# Fitting an antibody to an acidic, partly greasy surface on TsaE

The site posed an awkward chemical problem: a helical stretch rich in glutamate and aspartate ran beside exposed methionine, aliphatic and tyrosine side chains. Covering nonpolar surface is generally favorable, but stripping water from nearby carboxylates is costly unless they get new polar partners.

The target was the tRNA threonylcarbamoyladenosine biosynthesis protein TsaE from Bacteroidota, and the binder was an antibody Fv. All structures and binding effects described here were computed, and none was measured in an experiment.

Target sequence: MNITVNNLQELDTAARQILSNFPNDRIFLLYGDMGAGKTTLVNSFCRVLEVPDSTSSPTFSIVNEYSSPHGPIYHFDFYRLKHEEEALDMGYEDYFYTDAYCFVEWPEKISNLLPEKSRRITLTVVSPSSRTILVK

Starting Fv: VH: QVQLVQSGAEVKKPGSSVKVSCKASGGTSKDYIINWVRQAPGQGLEWMGGIMLVVGRPNYAQKFQGRVTITADKSTSTAYMELSSLRSEDTAVYYCARKDIIPRRGYKKKIVWGQGTTVTVSS VL: QSVLTQPPSASGTPGQRVTISCSGSSSNIGRLRVNWYQQLPGTAPKLLIYDNNKRPSGVPDRFSGSKSGTSASLAISGLQSEDEADYYCAARDRRRRATVFGGGIKLTVL

Predicted structure:
């Protein structure tokens, strides 16, 4: 699946397409350089999943929990990890045994711990206002 | 500088519950885990479960699944462990231990233990 | 029946070097980092070694840790009477999604 987006509204449309095309997936791994729009795409997923705007602000925590009508949603940001074992210390694996959505930024920080059942999303910058979203 | 203070000793009857508290003070990180570890008289250390304080989502050792409830109060930096359906073999010292996941301000990762809470289960 | 295996006891004399072993598997020590705890009688455990071989502030350099394959070792050089304690190895276990401990080893200083 390959999507080109040129603005924030198109990003929300792309998030809806991804979720509808992969309705049985819960764990989404977001790859891309710093500034590629990974956190912005997670915010788009949260909007599509009906997370209230007041609770979707990014934080500096490793994991954030959001409330939705479909249950809790988890947003992981592993950018600050020094060792992948630290994800095990936080018990991150247990989140994958719920039916909750998990959006994982910087999954390469835990490359040896990634679950087999996951969807890979790669954001590539095309121009200042444009991105390509590749879903494998 | 990180300190953990646990609630006082308890004597309980079989079939009842116990709730032990663990208040964390000091440190600057919010990304830490409180682990619960017990030690029966003359026995080794046994991990019961843990909780990442900020999220409040626990994980449990399989042996205790269904009997243990681990919770956290982020506003007071306090974790709780509640063990239900107590039996005489649950007589132990219950420890909490804090592990910081990401070091801040250059301090090294440290694991700090509470003083322990003795729980005695007898008729 | 601890997940990590330690001998139940060891002994040494003052000034001696003692090595305390800990045996695990590929789901724990083989891939993940080992911590060591010292427990003096009637006290809480104290972190002695973290991340296989690192000492926290206040732990003398005569304590050292190492890891090879699925086994870890704690070495105590220049053994002193105050080193008489129980020693535990610990690691995360990926398959169990748990922290696992050794059964503990009682070190006696003769």
């Amino acid at each position: 699946m390959n999507i080109t987006v040129n603005n924030l509204q198109e990003l929300d449309t792309a998030a809806r397409q991804i979720l509808s095309n992969f309705p049985n997936d819960r764990i989404f791994l977001l790859y891309g350089d710093m500034g590629a729009g990974k956190t912005t795409l997670v915010n788009s997923f949260c909007r599509v999943l009906e997370v209230p705007d007041s609770t979707s602000s990014p934080t500096f925590s490793i994991v954030n929990e959001y409330s939705s009508p479909h249950g809790p949603i988890y947003h992981f940001d592993f950018y600050r990890l020094k060792h992948e074992e630290e994800a095990l210390d936080m018990g991150y694996e247990d989140y994958f045994y719920t039916d909750a959505y998990c959006f994982v930024e910087w999954p390469e920080k835990i490359s040896n711990l990634l679950p087999e059942k996951s969807r890979r999303i790669t954001l590539t910058v095309v121009s200042p206002s444009s991105r390509t979203i590749l879903v494998k | 500088q990180v300190q953990l203070v646990q609630s006082g000793a308890e004597v309980k009857k079989p079939g009842s519950s116990v709730k032990v508290s663990c208040k964390a003070s000091g440190g600057t990180s919010k990304d830490y885990i409180i682990n619960w570890v017990r030690q029966a008289p003359g026995q080794g250390l046994e991990w019961m479960g843990g909780i990442m304080l900020v999220v409040g989502r626990p994980n449990y050792a399989q042996k205790f699944q269904g009997r243990v409830t681990i919770t956290a109060d982020k506003s007071t930096s306090t974790a709780y462990m509640e063990l239900s359906s107590l039996r005489s073999e649950d007589t132990a010292v219950y420890y909490c231990a804090r592990k910081d996941i990401i070091p801040r301000r250059g301090y090294k990762k440290k694991i700090v233990w509470g003083q322990g809470t003795t729980v005695t289960v007898s008729s | 029946q601890s997940v990590l295996t330690q001998p139940p006891s060891a002994s040494g004399t003052p000034g001696q070097r003692v090595t305390i072993s800990c045996s695990g598997s590929s789901s724990n020590i083989g891939r993940l980092r080992v911590n060591w705890y010292q427990q003096l009688p009637g006290t809480a455990p104290k972190l002695l070694i973290y991340d296989n071989n690192k000492r926290p502030s206040g732990v003398p350099d005569r304590f050292s840790g190492s890891k090879s394959g699925t086994s870890a070792s704690l070495a105590i050089s220049g053994l002193q009477s105050e080193d008489e304690a129980d020693y535990y190895c610990a690691a995360r276990d990926r398959r169990r999604r748990a922290t696992v401990f050794g059964g503990g080893i009682k070190l006696t200083v003769l």

Numbering runs sequentially along each chain and does not follow an antibody scheme. In each round, a script made one or more swaps in the best design so far, called the incumbent.

## Round 1: Heavy-chain 57 and light-chain 32, 33 and 97

Heavy-chain R57->H together with light-chain L32->F/R33->K/R97->K was predicted to destabilize the complex severely.

In the starting design, heavy-chain R57 hydrogen-bonded to target Y74 and lay against Y95. Light-chain L32 rested on target E85 and L88, light-chain R33 paired with target E85 and hydrogen-bonded to H83, and light-chain R97 paired with target D94 and hydrogen-bonded to Y97.

The variant could not be placed reliably, so its contacts were unknown. Lysine keeps arginine's charge but lacks its flat, multidirectional hydrogen-bonding group. That may have mattered, although no single swap could be blamed. The starting design remained the incumbent.

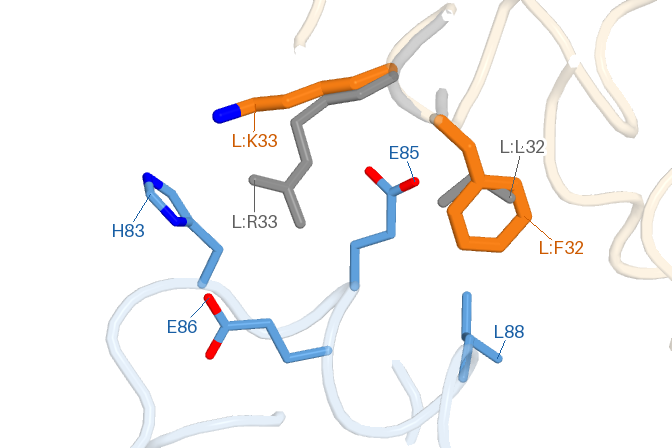
Light-chain R33->K/L32->F overlaid on the incumbent's pose near target H83, E85, E86 and L88, with old side chains gray, new ones orange and target residues blue. Dashes in these pictures mark polar contacts in a single prediction; a bond that most other predictions lack is treated as absent in the text.

## Round 2: Heavy-chain 31, 55 and 99 and light-chain 32

Predicted affinity was far lower with heavy-chain D31->N/V55->L/K99->E and light-chain L32->N, and the set was dropped.

Heavy-chain D31 had formed a salt bridge with target R80, and heavy-chain K99 another with target D89. Heavy-chain V55 had covered target V63 and Y95. No trustworthy pose emerged, but in the old geometry the swaps would have neutralized the first bridge and put an acid opposite an acid at the second. They also made the nonpolar contact at light-chain 32 polar. Any of these could have contributed.

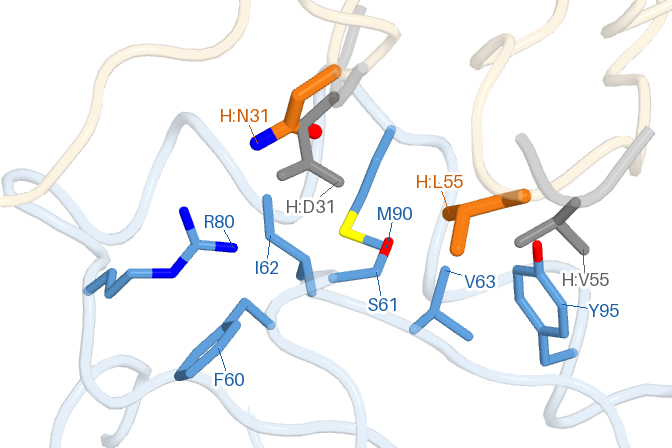
Heavy-chain V55->L/D31->N superimposed on the incumbent's pose, with target F60, S61, I62, V63, R80, M90 and Y95.

## Round 3: Heavy-chain 57 and light-chain 32, 94 and 97

With heavy-chain R57->T and light-chain L32->I/R94->F/R97->K, computed binding went down sharply.

Light-chain R94, in CDR-L3, had hydrogen-bonded to the backbone of target N112 and leaned on L113. Phenylalanine cannot donate that bond, and threonine at heavy-chain 57 was probably too short to reach target Y74. These explanations remained inferences, since the variant had no dependable binding mode. The incumbent stayed.

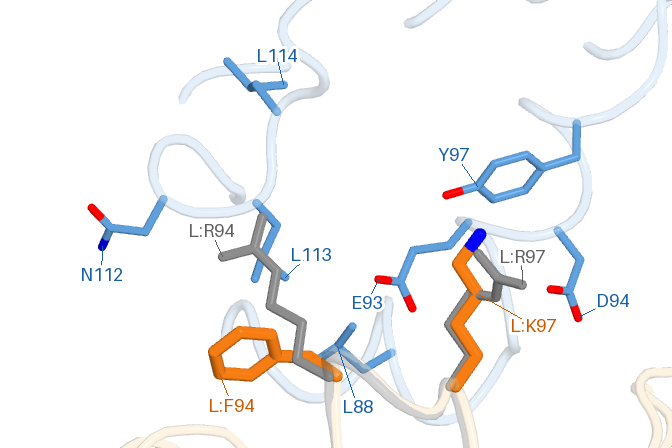
Light-chain R94->F/R97->K laid onto the incumbent's pose, with target residues including E93, D94, Y97, N112 and L113.

## Round 4: Heavy-chain 31 and 101

The heavy-chain D31->F/I101->H variant was predicted to bind much more weakly and was discarded.

Besides pairing with target R80, heavy-chain D31 in CDR-H1 had hydrogen-bonded to target S61 and the I62 backbone. Heavy-chain I101 in CDR-H3 had nestled among target I62, E86 and M90. The swaps thus put a greasy ring in a polar spot and a polar ring in a largely greasy one. Either mismatch was a plausible cause, though the new pose was too uncertain to inspect.

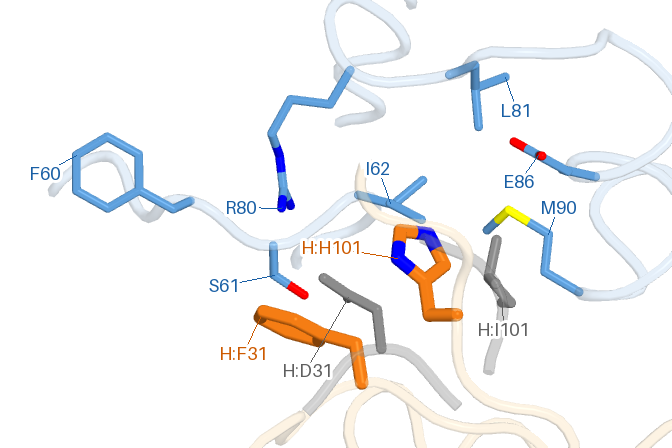
Heavy-chain I101->H/D31->F overlaid on the incumbent's pose, with target residues including S61, I62, R80, E86 and M90.

## Round 5: Heavy-chain 57, 59 and 109 and light-chain 92

After heavy-chain R57->F/N59->L/K109->E and light-chain R92->F, predicted affinity decreased steeply, leaving the incumbent in place.

The phenylalanines could not reproduce the hydrogen bonds from heavy-chain R57 to target Y74 or from light-chain R92 to the target L88 backbone. Heavy-chain N59 had only grazed target G91 and D94. Heavy-chain K109 had no persistent contact, although reversing its charge could have mattered near so acidic a surface. Without a credible pose or separate swaps, the cause stayed unresolved.

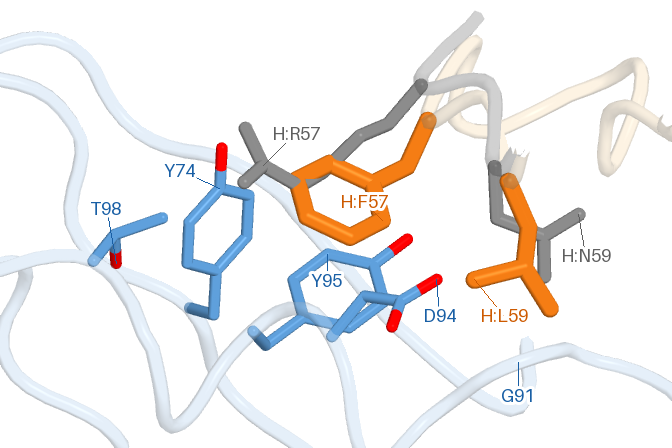
Heavy-chain R57->F/N59->L placed on the incumbent's pose beside target Y74, G91, D94, Y95 and T98.

## Round 6: Heavy-chain 33 and 54

Heavy-chain I33->V/V54->I was predicted to stabilize the complex, and this variant became the incumbent.

In CDR-H1, heavy-chain I33 had pressed against target D89 and M90, whereas the smaller valine kept only M90 as a firm contact. In CDR-H2, heavy-chain V54 had brushed target S61, and isoleucine brushed V63 as well. Elsewhere, light-chain R94 lost its hydrogen bond to the target N112 backbone.

Drawing hydrocarbon back from the target D89 carboxylate may have helped, as may the added reach toward V63. The two swaps were not tested apart.

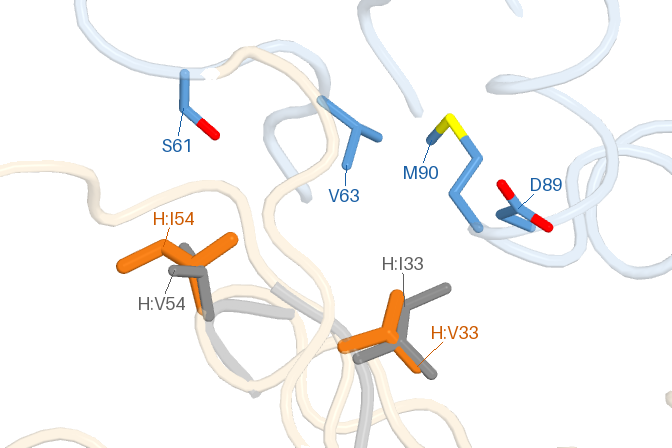
Heavy-chain I33->V/V54->I with target S61, V63, D89 and M90.

## Round 7: Heavy-chain 105

With heavy-chain R105->E alone, computed binding went up, and the swap was carried forward.

Neither side chain made lasting contact with the target from this CDR-H3 position. The new contact appeared elsewhere, between heavy-chain V55 and target Y74. Local contacts did not explain the gain, and attraction to an acidic site would have suggested the opposite result. One possibility was that glutamate eased repulsion within a loop crowded with arginine and lysine, helping it hold its shape.

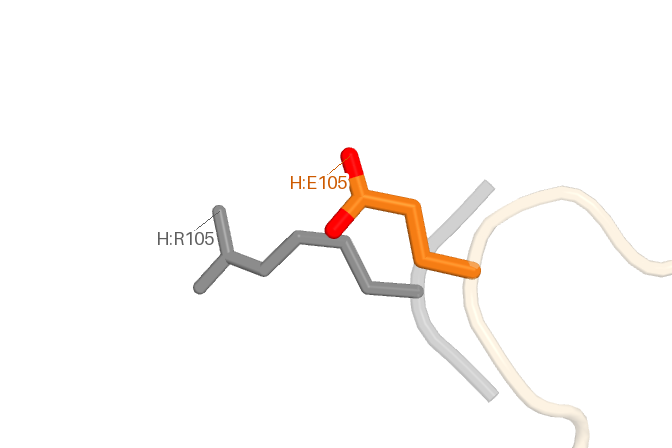
Heavy-chain R105->E, with no target residue near enough to be drawn.

## Round 8: Heavy-chain 57, 59 and 101 and light-chain 92

Combining heavy-chain R57->Y/N59->G/I101->V with light-chain R92->Q left predicted affinity far lower, so none was kept.

In this incumbent, heavy-chain R57 hydrogen-bonded to the target D94 backbone and lay on Y95, while heavy-chain I101 touched target E86, D89 and M90. Heavy-chain N59 and light-chain R92 made only glancing contacts. The variant found no convincing pose. Losing the heavy-chain arginine, shortening the isoleucine and loosening CDR-H2 with glycine were all reasonable suspects.

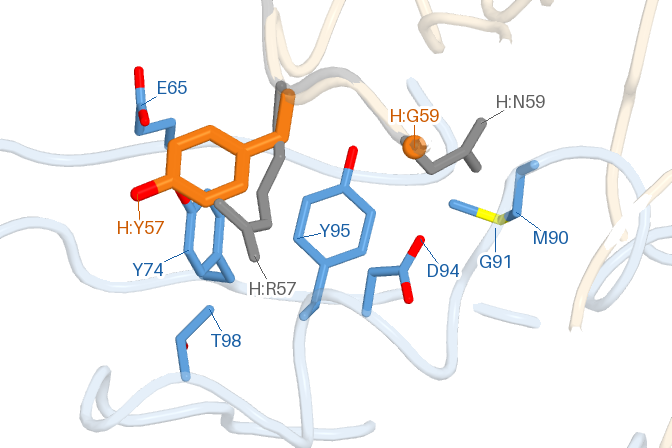
Heavy-chain R57->Y/N59->G superimposed on the incumbent's pose, with target residues including Y74, M90, G91, D94 and Y95.

## Round 9: Heavy-chain 99

Predicted affinity decreased with heavy-chain K99->N, and the lysine was retained.

This CDR-H3 lysine had lain against target D89 and formed a salt bridge with it. Asparagine still reached the same aspartate, but through a hydrogen bond from a neutral amide. Heavy-chain V55 also lost its contact with target Y74, and light-chain R33 lost a salt bridge to target E86. As a lone swap, it suggested that a long, positive side chain suited this carboxylate better than a short, merely polar one.

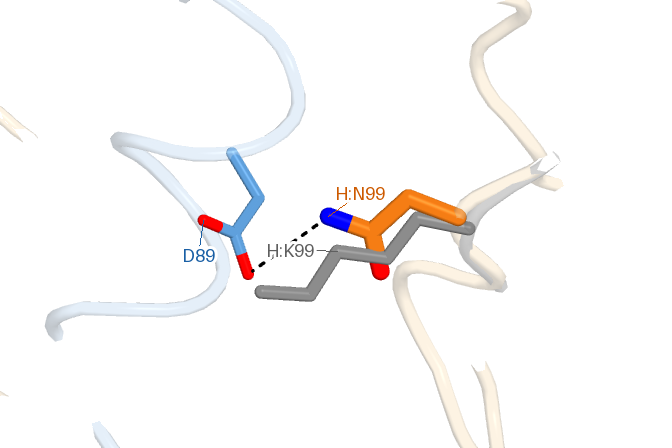
Heavy-chain K99->N beside target D89.

## Round 10: Heavy-chain 31, 101 and 102 and light-chain 32

The Fv carrying heavy-chain D31->N/I101->F/I102->P and light-chain L32->Y was predicted to bind far more weakly than the incumbent, which stayed.

Heavy-chain N31 hydrogen-bonded to the backbone of target F60, where aspartate had engaged that of I62. Heavy-chain F101 kept target E86 and M90, gained I62 and L81, and gave up D89. Heavy-chain P102 still touched target I62 and R80, and light-chain Y32 still touched target E85 and L88.

Light-chain R92 gained a salt bridge to target D89, but light-chain R33 lost its bridge to target E86. Heavy-chain V33 and V55 came away from target M90 and E65, respectively. The larger rings may have shifted the interface, though the contacts did not explain so large a drop.

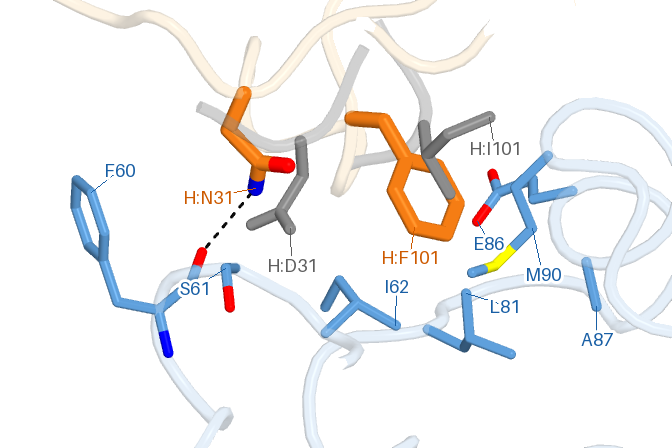
Heavy-chain I101->F/D31->N with target F60, S61, I62, L81, E86, A87 and M90.

## Round 11: Heavy-chain 52, 104 and 107 and light-chain 92

The Fv with heavy-chain M52->L/R104->E/Y107->R and light-chain R92->L was predicted to bind more tightly and took over as the incumbent.

Light-chain R92 had only skimmed target L88 and D89, whereas leucine settled against E85, L88 and D89. Heavy-chain L52 kept methionine's contact with target M90 but lost V63. Heavy-chain positions 104 and 107 had no stable target contact before or after. Heavy-chain V33 and V55 lost their packing against target M90 and Y74, respectively.

Better coverage of target L88 and the carbon stems of the neighboring acids was a plausible explanation, but the credit belonged to the whole set.

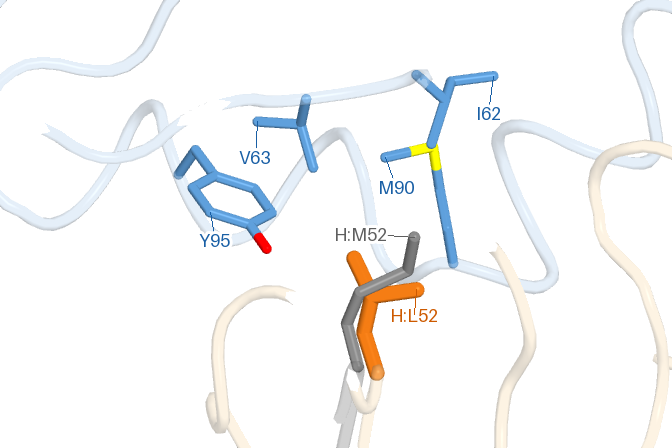
Heavy-chain M52->L with target I62, V63, M90 and Y95.

## Round 12: Heavy-chain 101 and 102

Heavy-chain I101->F/I102->T was predicted to destabilize the complex greatly, so both isoleucines stayed.

Heavy-chain I101 had contacted target I62, E86, D89 and M90, while its neighbor covered target I62, R80 and L81. The variant's placement was unreliable. Phenylalanine may have been too bulky, and threonine would have offered less nonpolar surface plus a hydroxyl needing a partner.

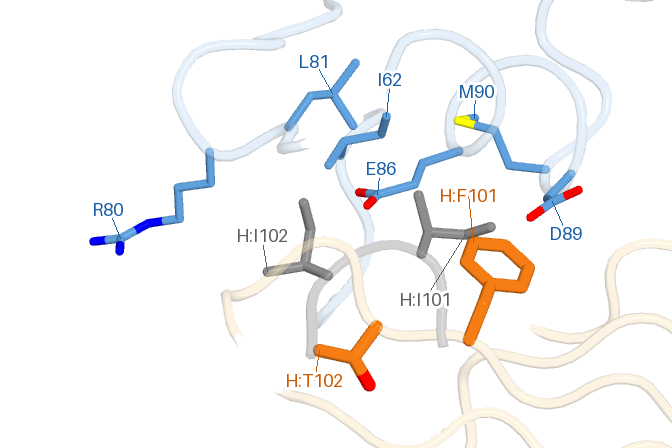
Heavy-chain I101->F/I102->T with target I62, R80, L81, E86, D89 and M90.

## Round 13: Heavy-chain 33

The single swap heavy-chain V33->H sent computed binding far down and was not kept.

By then the valine made only light contact with target D89 and M90, yet histidine left the model without a well-defined complex. Since isoleucine and valine had both been accommodated, the likely problem was a broad, polar ring in a space suited to an aliphatic group. A position with little direct contact could evidently still be tightly constrained.

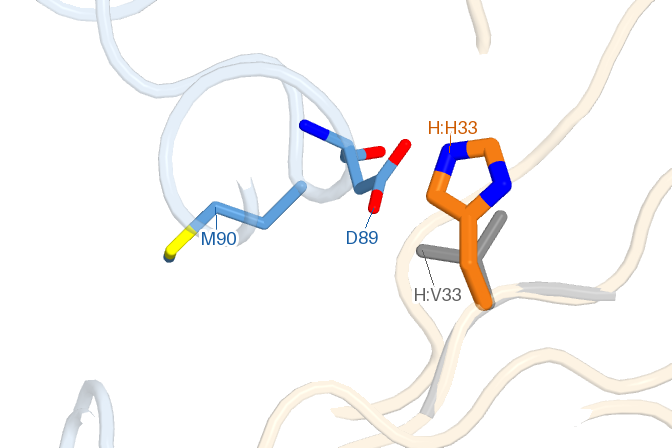
Heavy-chain V33->H overlaid on the incumbent's pose near target D89 and M90.

## Round 14: Light-chain 32

For light-chain L32->E, predicted affinity was much lower, and the incumbent was unchanged.

The CDR-L1 leucine had spanned target E85 and L88. Glutamate lost L88 and brought its negative charge close to E85. Heavy-chain K110 replaced heavy-chain K109 in a salt bridge with target E86, and light-chain R94 lost its bridge to target E93. Charge repulsion and lost nonpolar contact probably acted together.

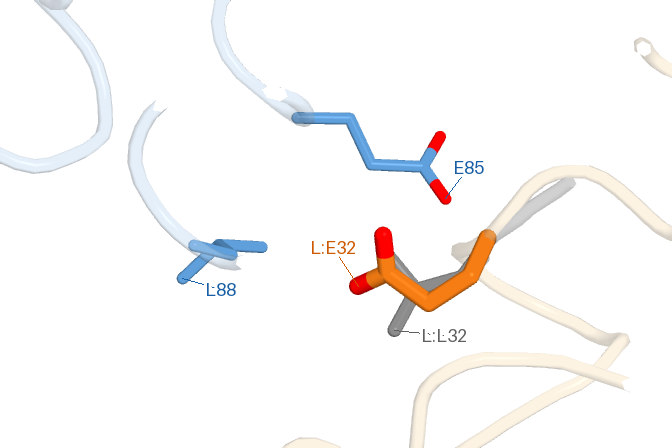
Light-chain L32->E beside target E85 and L88.

## The resulting design and what the target favored

The best design came from round 11, and its predicted affinity was far higher than that of the start. It carried heavy-chain I33->V/M52->L/V54->I/R104->E/R105->E/Y107->R and light-chain R92->L.

Final Fv: VH: QVQLVQSGAEVKKPGSSVKVSCKASGGTSKDYVINWVRQAPGQGLEWMGGILLIVGRPNYAQKFQGRVTITADKSTSTAYMELSSLRSEDTAVYYCARKDIIPEEGRKKKIVWGQGTTVTVSS VL: QSVLTQPPSASGTPGQRVTISCSGSSSNIGRLRVNWYQQLPGTAPKLLIYDNNKRPSGVPDRFSGSKSGTSASLAISGLQSEDEADYYCAALDRRRRATVFGGGIKLTVL

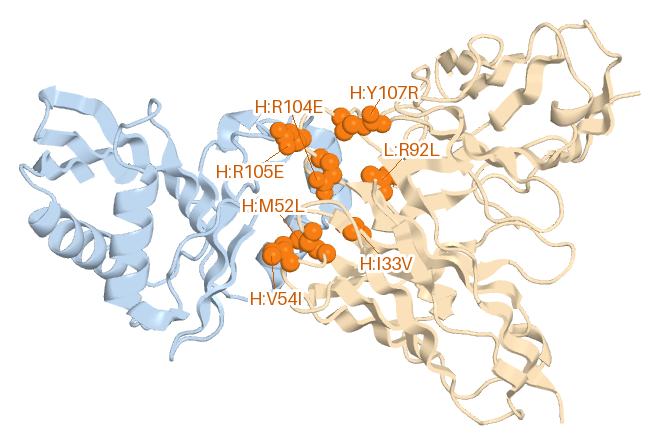
The whole final complex, with the target pale blue, the binder pale orange and side chains that differ from the start as orange spheres.

The predictions favored medium-sized aliphatic side chains over the nonpolar patches. Heavy-chain L52, V55, I101 and I102 covered target I62, V63, L81, M90 and Y95, while light-chain L32 and L92 covered target L88.

Around them, the predictions favored matched charges. Heavy-chain K99 paired with target D89, heavy-chain K109 with target E86 and D89, and heavy-chain D31 with target R80. Light-chain R33 met target E85 and E86, and light-chain R94 and R97 met target E93 and D94, respectively. Heavy-chain R57 added a hydrogen bond to the target D94 backbone. Most of these positions were changed only in groups, so their individual importance remained uncertain.

Single swaps gave the clearest advice: the predictions favored lysine at heavy-chain 99, and disfavored histidine at heavy-chain 33 and an acid at light-chain 32. Grouped swaps also cautioned against replacing heavy-chain D31, R57 or I101. Positive charge appeared useful where it met a target carboxylate, whereas at heavy-chain 105, away from direct contact, the predictions preferred glutamate.